This site on a MarR family DNA-binding transcriptional regulator from Rhodobacterales posed a problem of mixed chemistry. Its acidic and basic side chains lay among aromatic and aliphatic patches, so a binder had to cover nonpolar surface while accommodating charges of both signs. All structures and binding effects described here were computed, and none was measured experimentally.

Target sequence: MSKDQARALQAAISTMVRIQKIMEPSLKTTHGTLKLAPPDIQTMRFISEHPGSMSNAVARFLGVVPTTMSSIVDRLVKRGFVSRVRPEENRRAVALHLTEAGADVFAKLAAEELESSERMLSFLNDAQREEFVACAIKIAEGLERLKDQAE

Starting minibinder sequence: GFDYDRLKRELREKVREARSSIEAAEIARRMRYEAIIEIGAEENKATAGMSDEEAARYDAEVNRRFRALNREISDIFLAAMAAGSRRFADLFR

Folding the sequences together gives this model.
Amino acid sequence: MSKDQARALQAAISTMVRIQKIMEPSLKTTHGTLKLAPPDIQTMRFISEHPGSMSNAVARFLGVVPTTMSSIVDRLVKRGFVSRVRPEENRRAVALHLTEAGADVFAKLAAEELESSERMLSFLNDAQREEFVACAIKIAEGLERLKDQAE
Amino acid sequence: GFDYDRLKRELREKVREARSSIEAAEIARRMRYEAIIEIGAEENKATAGMSDEEAARYDAEVNRRFRALNREISDIFLAAMAAGSRRFADLFR
């Protein structure tokens, strides 16, 4: 691996991030619309796929400590996107659900993210799409592994 | 408690037989999420009667075991990807 390849990747990623912020999703930039930080979005994604998930499960998914998870949940609850239930027998076992408003917001965001992915792939031919997606998956999993190496 | 060895064994079988990197990735993602949910549920049951201090110590150990499991899930997936790539390259030599 050469430094030239790494610098080229760095520049390409920087461009993709800059353009993505310009083009929407409108939920991050629309006047009067709630801005959602990446951890908020990932929390809503996990809960959307697994309604009733316990907060300790979501914290493990995000790789965050309990106090950070509480802050994310508090923010999402205050904004009306997430509801939580604390069982009487174990109030540490917080179950999380998307509200109707949260589900609607996340569905729109997810659709815009998919559309952005489709736009990126539209610049590639079929063979390039296959290779690019395979490489991206391998990189994502490698980063996932790296996140959990430190003890 | 959660059966870590069963999950890893099942993951190895399923990703070995996946027909594409996309299918293998979906298998790994789904099984990782299932593990996260099951481990969390087991922890909540186990700690229901504990003091806050006891629960925190239990949680720390669960987190250590989970982080190790999460690395192993990634290792199993990445090994399967590497094996698939070598088989594919050999077909074109």

The 93-residue minibinder met the target mainly through its second and third helices. Each round introduced a mutation into the baseline, the best binder up to that point, initially the starting design.

## Round 1: N70L

N70L, in helix 3, was predicted to be deleterious. The asparagine had hydrogen-bonded to target E144 and D148, whereas leucine only rested against D148. Binder R32 also lost its salt bridge to E144. These carboxylates probably needed a hydrogen-bond donor, which leucine could not supply.

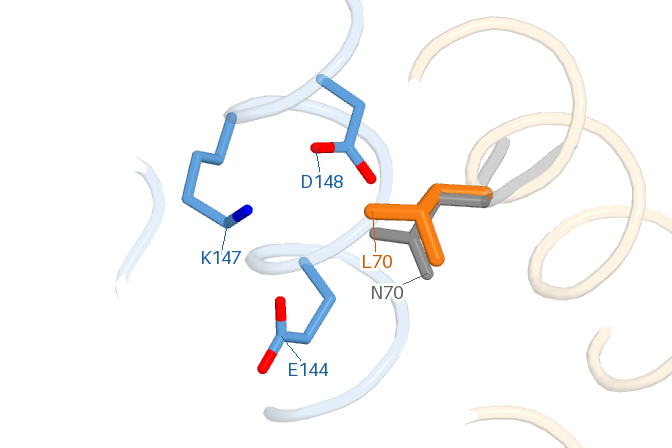
Binder mutation N70L is shown with target E144, K147 and D148, with the old side chain gray, the new one orange and target residues blue. Here and below, any dashes link polar atoms that lie close in one sampled model; the text counts only contacts that most of the models share.

## Round 2: S74Y

S74Y, a turn further along helix 3, scored below the baseline. Tyrosine lay against target E141, G142 and R145 but gave up the serine's hydrogen bond to E141. Binder R32 and N70 also lost their polar links to target E144, suggesting that broader contact did not compensate for a disturbed polar network.

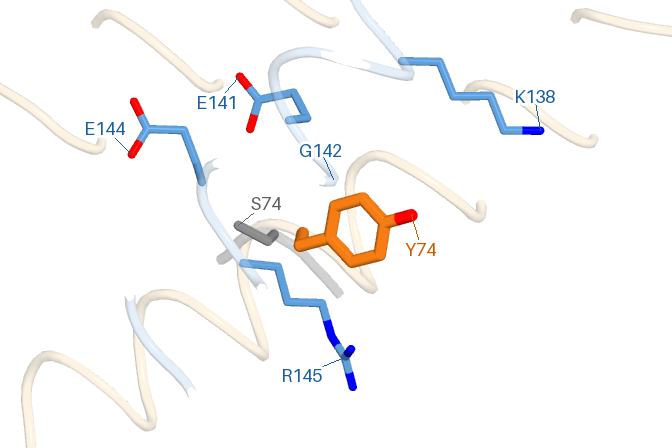
Binder mutation S74Y is shown with target E141, G142 and R145.

## Round 3: S74G

S74G also came out behind in the prediction. Glycine merely grazed target E141, and the same polar links to E141 and E144 disappeared. With both larger and smaller residues faring worse, the serine's hydrogen bond appeared to matter, although glycine may also have destabilized the helix.

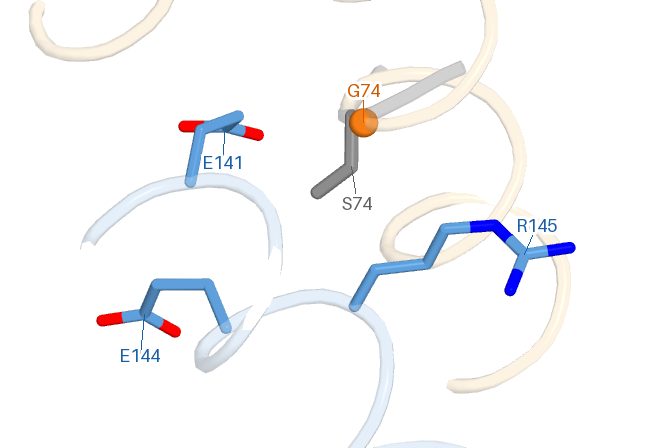
Binder mutation S74G is shown with target E141, E144 and R145.

## Round 4: R67K

R67K, in helix 3, was predicted to be neutral and was not adopted. Lysine lay against target D148 as arginine had, so either long, basic side chain seemed adequate.

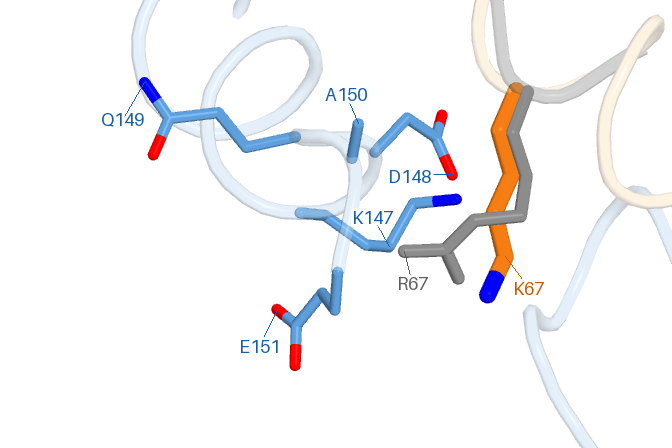
Binder mutation R67K is shown with target K147, D148 and Q149.

## Round 5: I39K

I39K, in helix 2, scored far below the baseline. Isoleucine had only brushed target R60, and lysine found no stable partner, while binder R32 lost touch with target E144. These changes did not readily explain so large a penalty. Repulsion from R60 or poorer packing within the binder may have contributed.

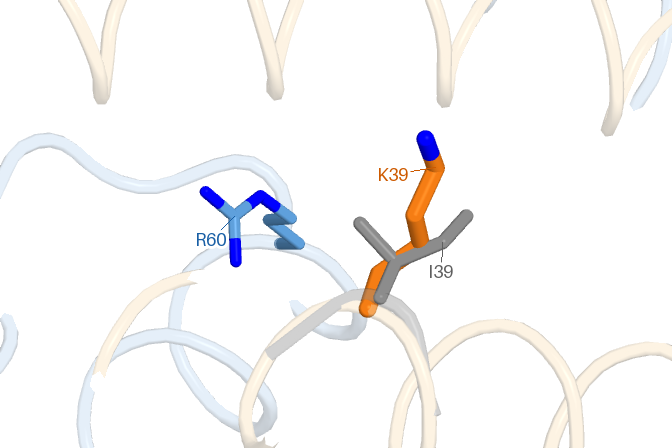
Binder mutation I39K is shown with target R60.

## Round 6: N70W

N70W came out level with the baseline in the prediction and was not retained. Tryptophan contacted target E144 and D148 and kept a hydrogen bond to E144, though not to D148. Binder R32 lost its E144 salt bridge, as it had with leucine in round 1. Unlike leucine, however, tryptophan carries a side-chain NH, supporting the inference that a donor mattered more than size here.

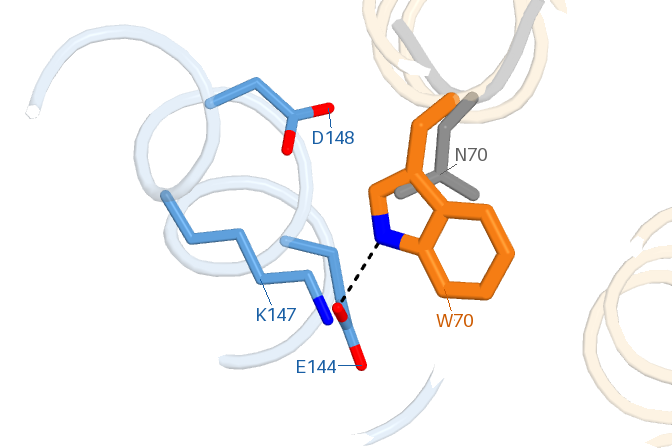
Binder mutation N70W is shown with target E144, K147 and D148.

## Round 7: D75E

The prediction for D75E, in helix 3, was neutral, and aspartate stayed. Glutamate preserved both the packing and the salt bridge with target R145, whose flexible side chain could presumably accommodate the extra methylene.

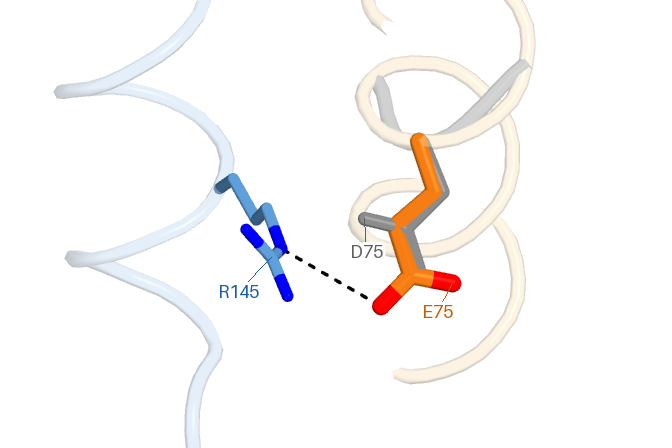
Binder mutation D75E is shown with target R145.

## Round 8: F77L

F77L, also in helix 3, scored about the same as the baseline and was not carried forward. Leucine kept the phenylalanine's contact with target E141 but no longer reached I137. Binder M81 met I137 instead, and binder L78 gained contact with target K138, perhaps offsetting the loss.

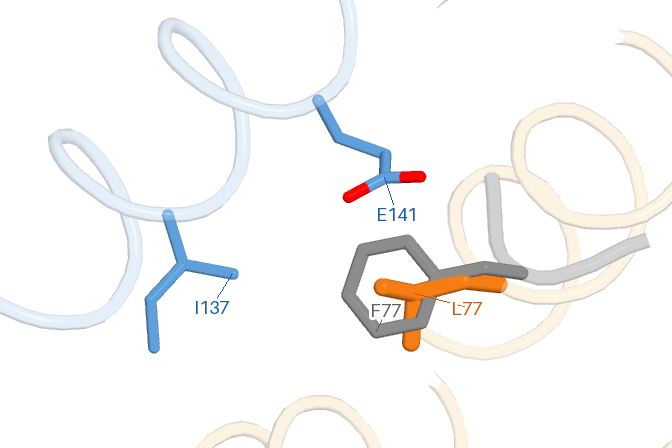
Binder mutation F77L is shown with target I137 and E141.

## Round 9: T47F

T47F, near the end of helix 2, came out behind in the prediction. A backbone hydrogen bond to target R92 gave way to simple packing, and binder A48 lost contact with target N90. The bulky ring may have hindered close approach to this target loop.

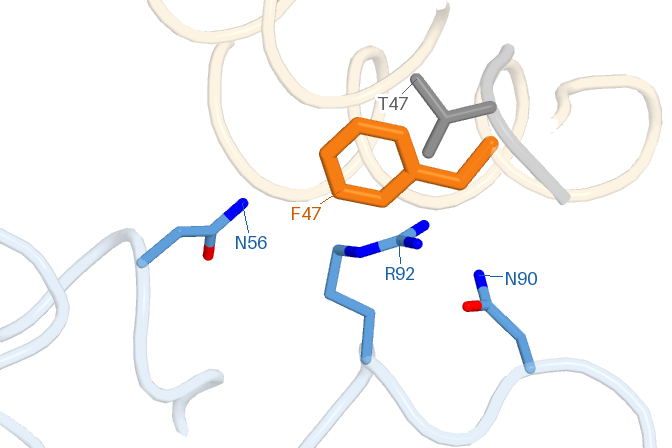
Binder mutation T47F is shown with target N56, N90 and R92.

## Round 10: I37H

I37H, in helix 2, was predicted to be beneficial and became the baseline. Isoleucine had lain against target F46 and H50. Histidine kept the H50 contact and added a hydrogen bond to target S53, while binder I36 took up contact with F46. Binder Y33 and N44 gained contacts with target E49 and M54, respectively, although binder G40 and N44 lost hydrogen bonds to target N56. A ring able both to pack and to hydrogen-bond plausibly suited this partly polar loop.

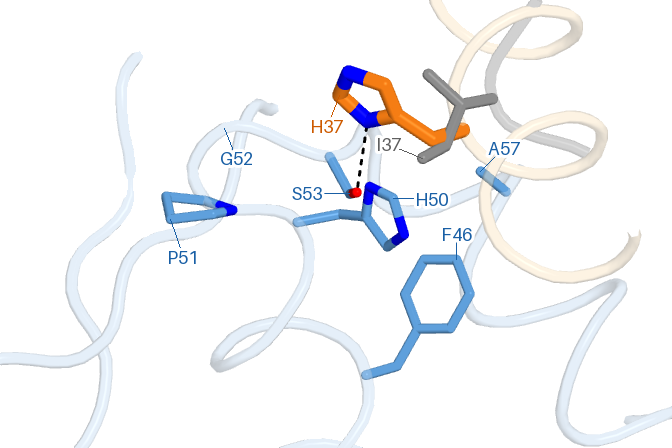
Binder mutation I37H is shown with target F46, H50 and S53.

## Round 11: I22Q

I22Q, early in helix 2, scored below the new baseline. Glutamine still touched target V133, as isoleucine had, but its polar amide was probably a poorer match for that hydrocarbon side chain.

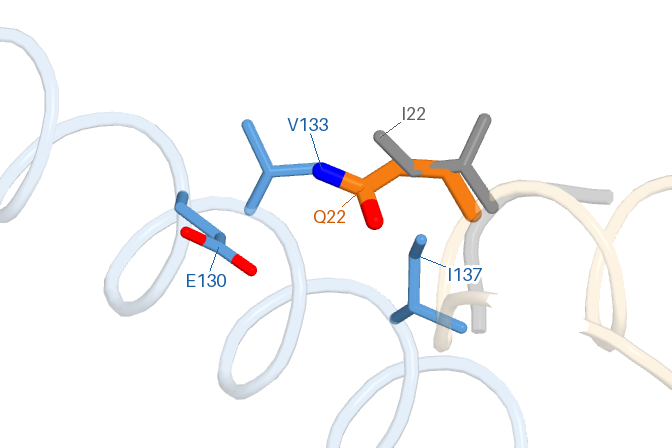
Binder mutation I22Q is shown with target E130, V133 and I137.

## Round 12: A55Q

The prediction for A55Q, in helix 3, was deleterious. Alanine had nestled against target R92, and glutamine hydrogen-bonded to it instead. However, binder T47 lost its backbone bond to R92, and binder D59 lost its salt bridge to target R60. The longer side chain apparently gained its bond at the expense of established ones.

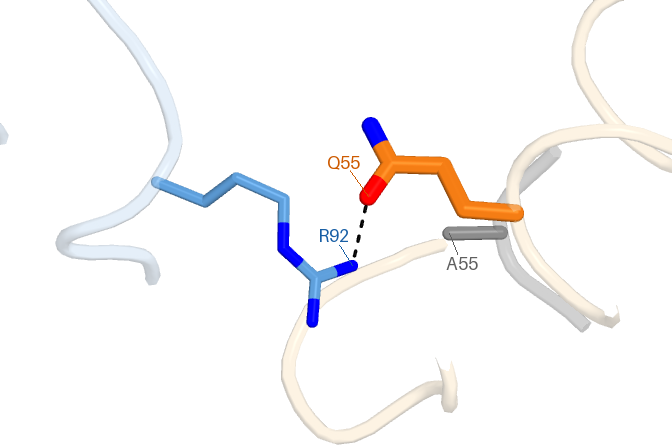
Binder mutation A55Q is shown with target R92.

## Round 13: D75F

D75F came out behind in the prediction. Phenylalanine scarcely reached target R145, and the salt bridge vanished with no other contact changing. Together with the neutral D75E result, this pointed to a preference for negative charge.

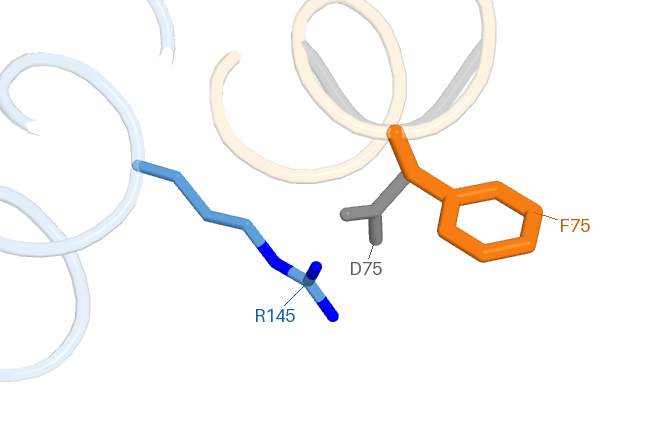
Binder mutation D75F is shown with target R145.

## Round 14: R32P

R32P, in the middle of helix 2, scored far below the baseline. Arginine had formed a salt bridge with target E141 and lain against E144, but the proline variant could not be placed reliably on the target. Proline removes the charge and tends to disrupt helices, and the two effects could not be separated.

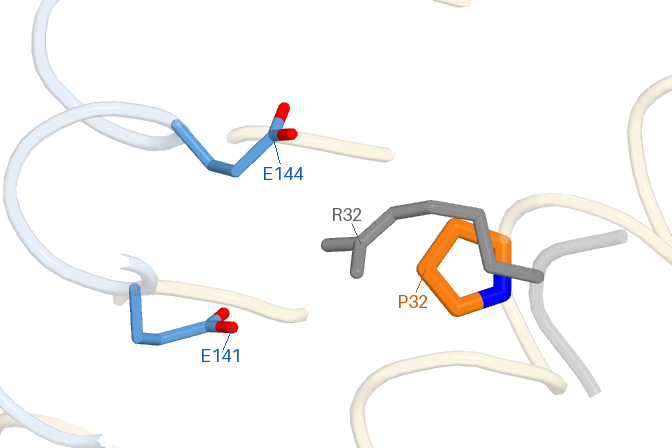
Binder mutation R32P is shown with target E141 and E144.

## Round 15: S21L

S21L, early in helix 2, came out ahead in the prediction and joined I37H in the baseline. Serine had made only glancing contact with target A134 and I137, whereas leucine settled against both. Covering this nonpolar patch probably outweighed the loss of contact between binder I22 and target V133.

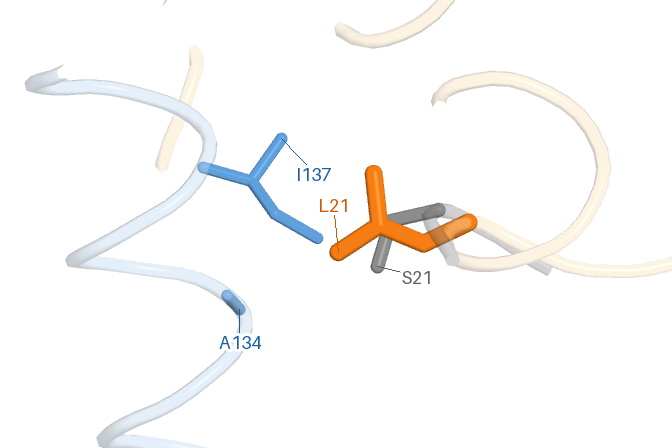
Binder mutation S21L is shown with target A134 and I137.

## Round 16: A25I

A25I, a turn further along helix 2, was predicted to be deleterious. Isoleucine touched target I137 as alanine had, and some contacts were gained elsewhere, but binder H37 lost its interactions with target H50 and S53. The added bulk may have shifted the helix enough to disturb that distant site.

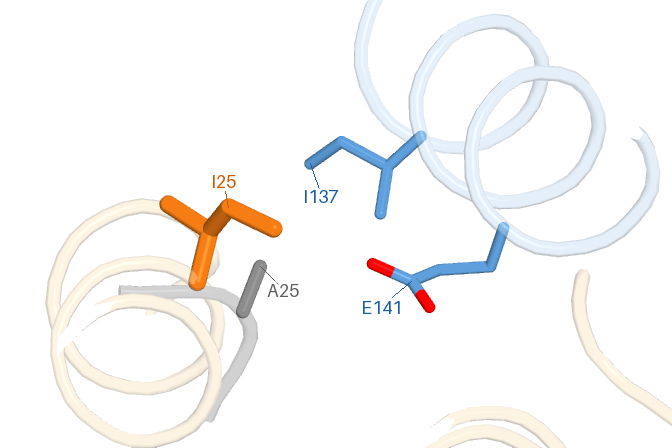
Binder mutation A25I is shown with target I137 and E141.

## Final design and target preferences

The best design carried S21L and I37H. It scored far above the starting design, and its interface was predicted with confidence.

Final sequence: GFDYDRLKRELREKVREARSLIEAAEIARRMRYEAIHEIGAEENKATAGMSDEEAARYDAEVNRRFRALNREISDIFLAAMAAGSRRFADLFR

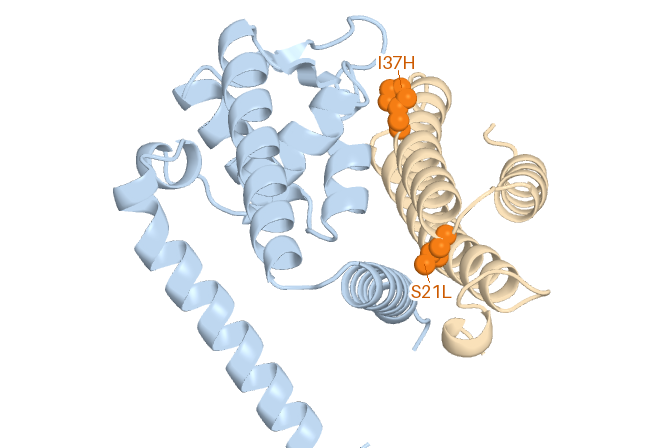
The final complex is shown with the target pale blue, the binder pale orange and the side chains that differ from the start as orange spheres.

The predictions favored nonpolar side chains at binder positions 21 and 22, near target V133, A134 and I137, with a small alanine at 25. Binder Y33 and I36, neither of them varied, covered target F46 and F61 in the model. Beside them, histidine was preferred to isoleucine at binder position 37, facing target H50 and S53.

Around target E141, E144 and D148, the predictions favored retaining binder R32 and S74, with a hydrogen-bond donor at 70. Binder position 75 called for an acid opposite target R145, while 67 and 77 tolerated conservative replacement. Compact residues at binder positions 47 and 55 suited the loop around target R92, and binder E43 and D59, also unvaried, paired with target R60.

The changes to avoid, according to the predictions, were proline at binder position 32, lysine at 39, added bulk at closely fitted positions, and replacement of polar partners for the target's charges with purely nonpolar side chains.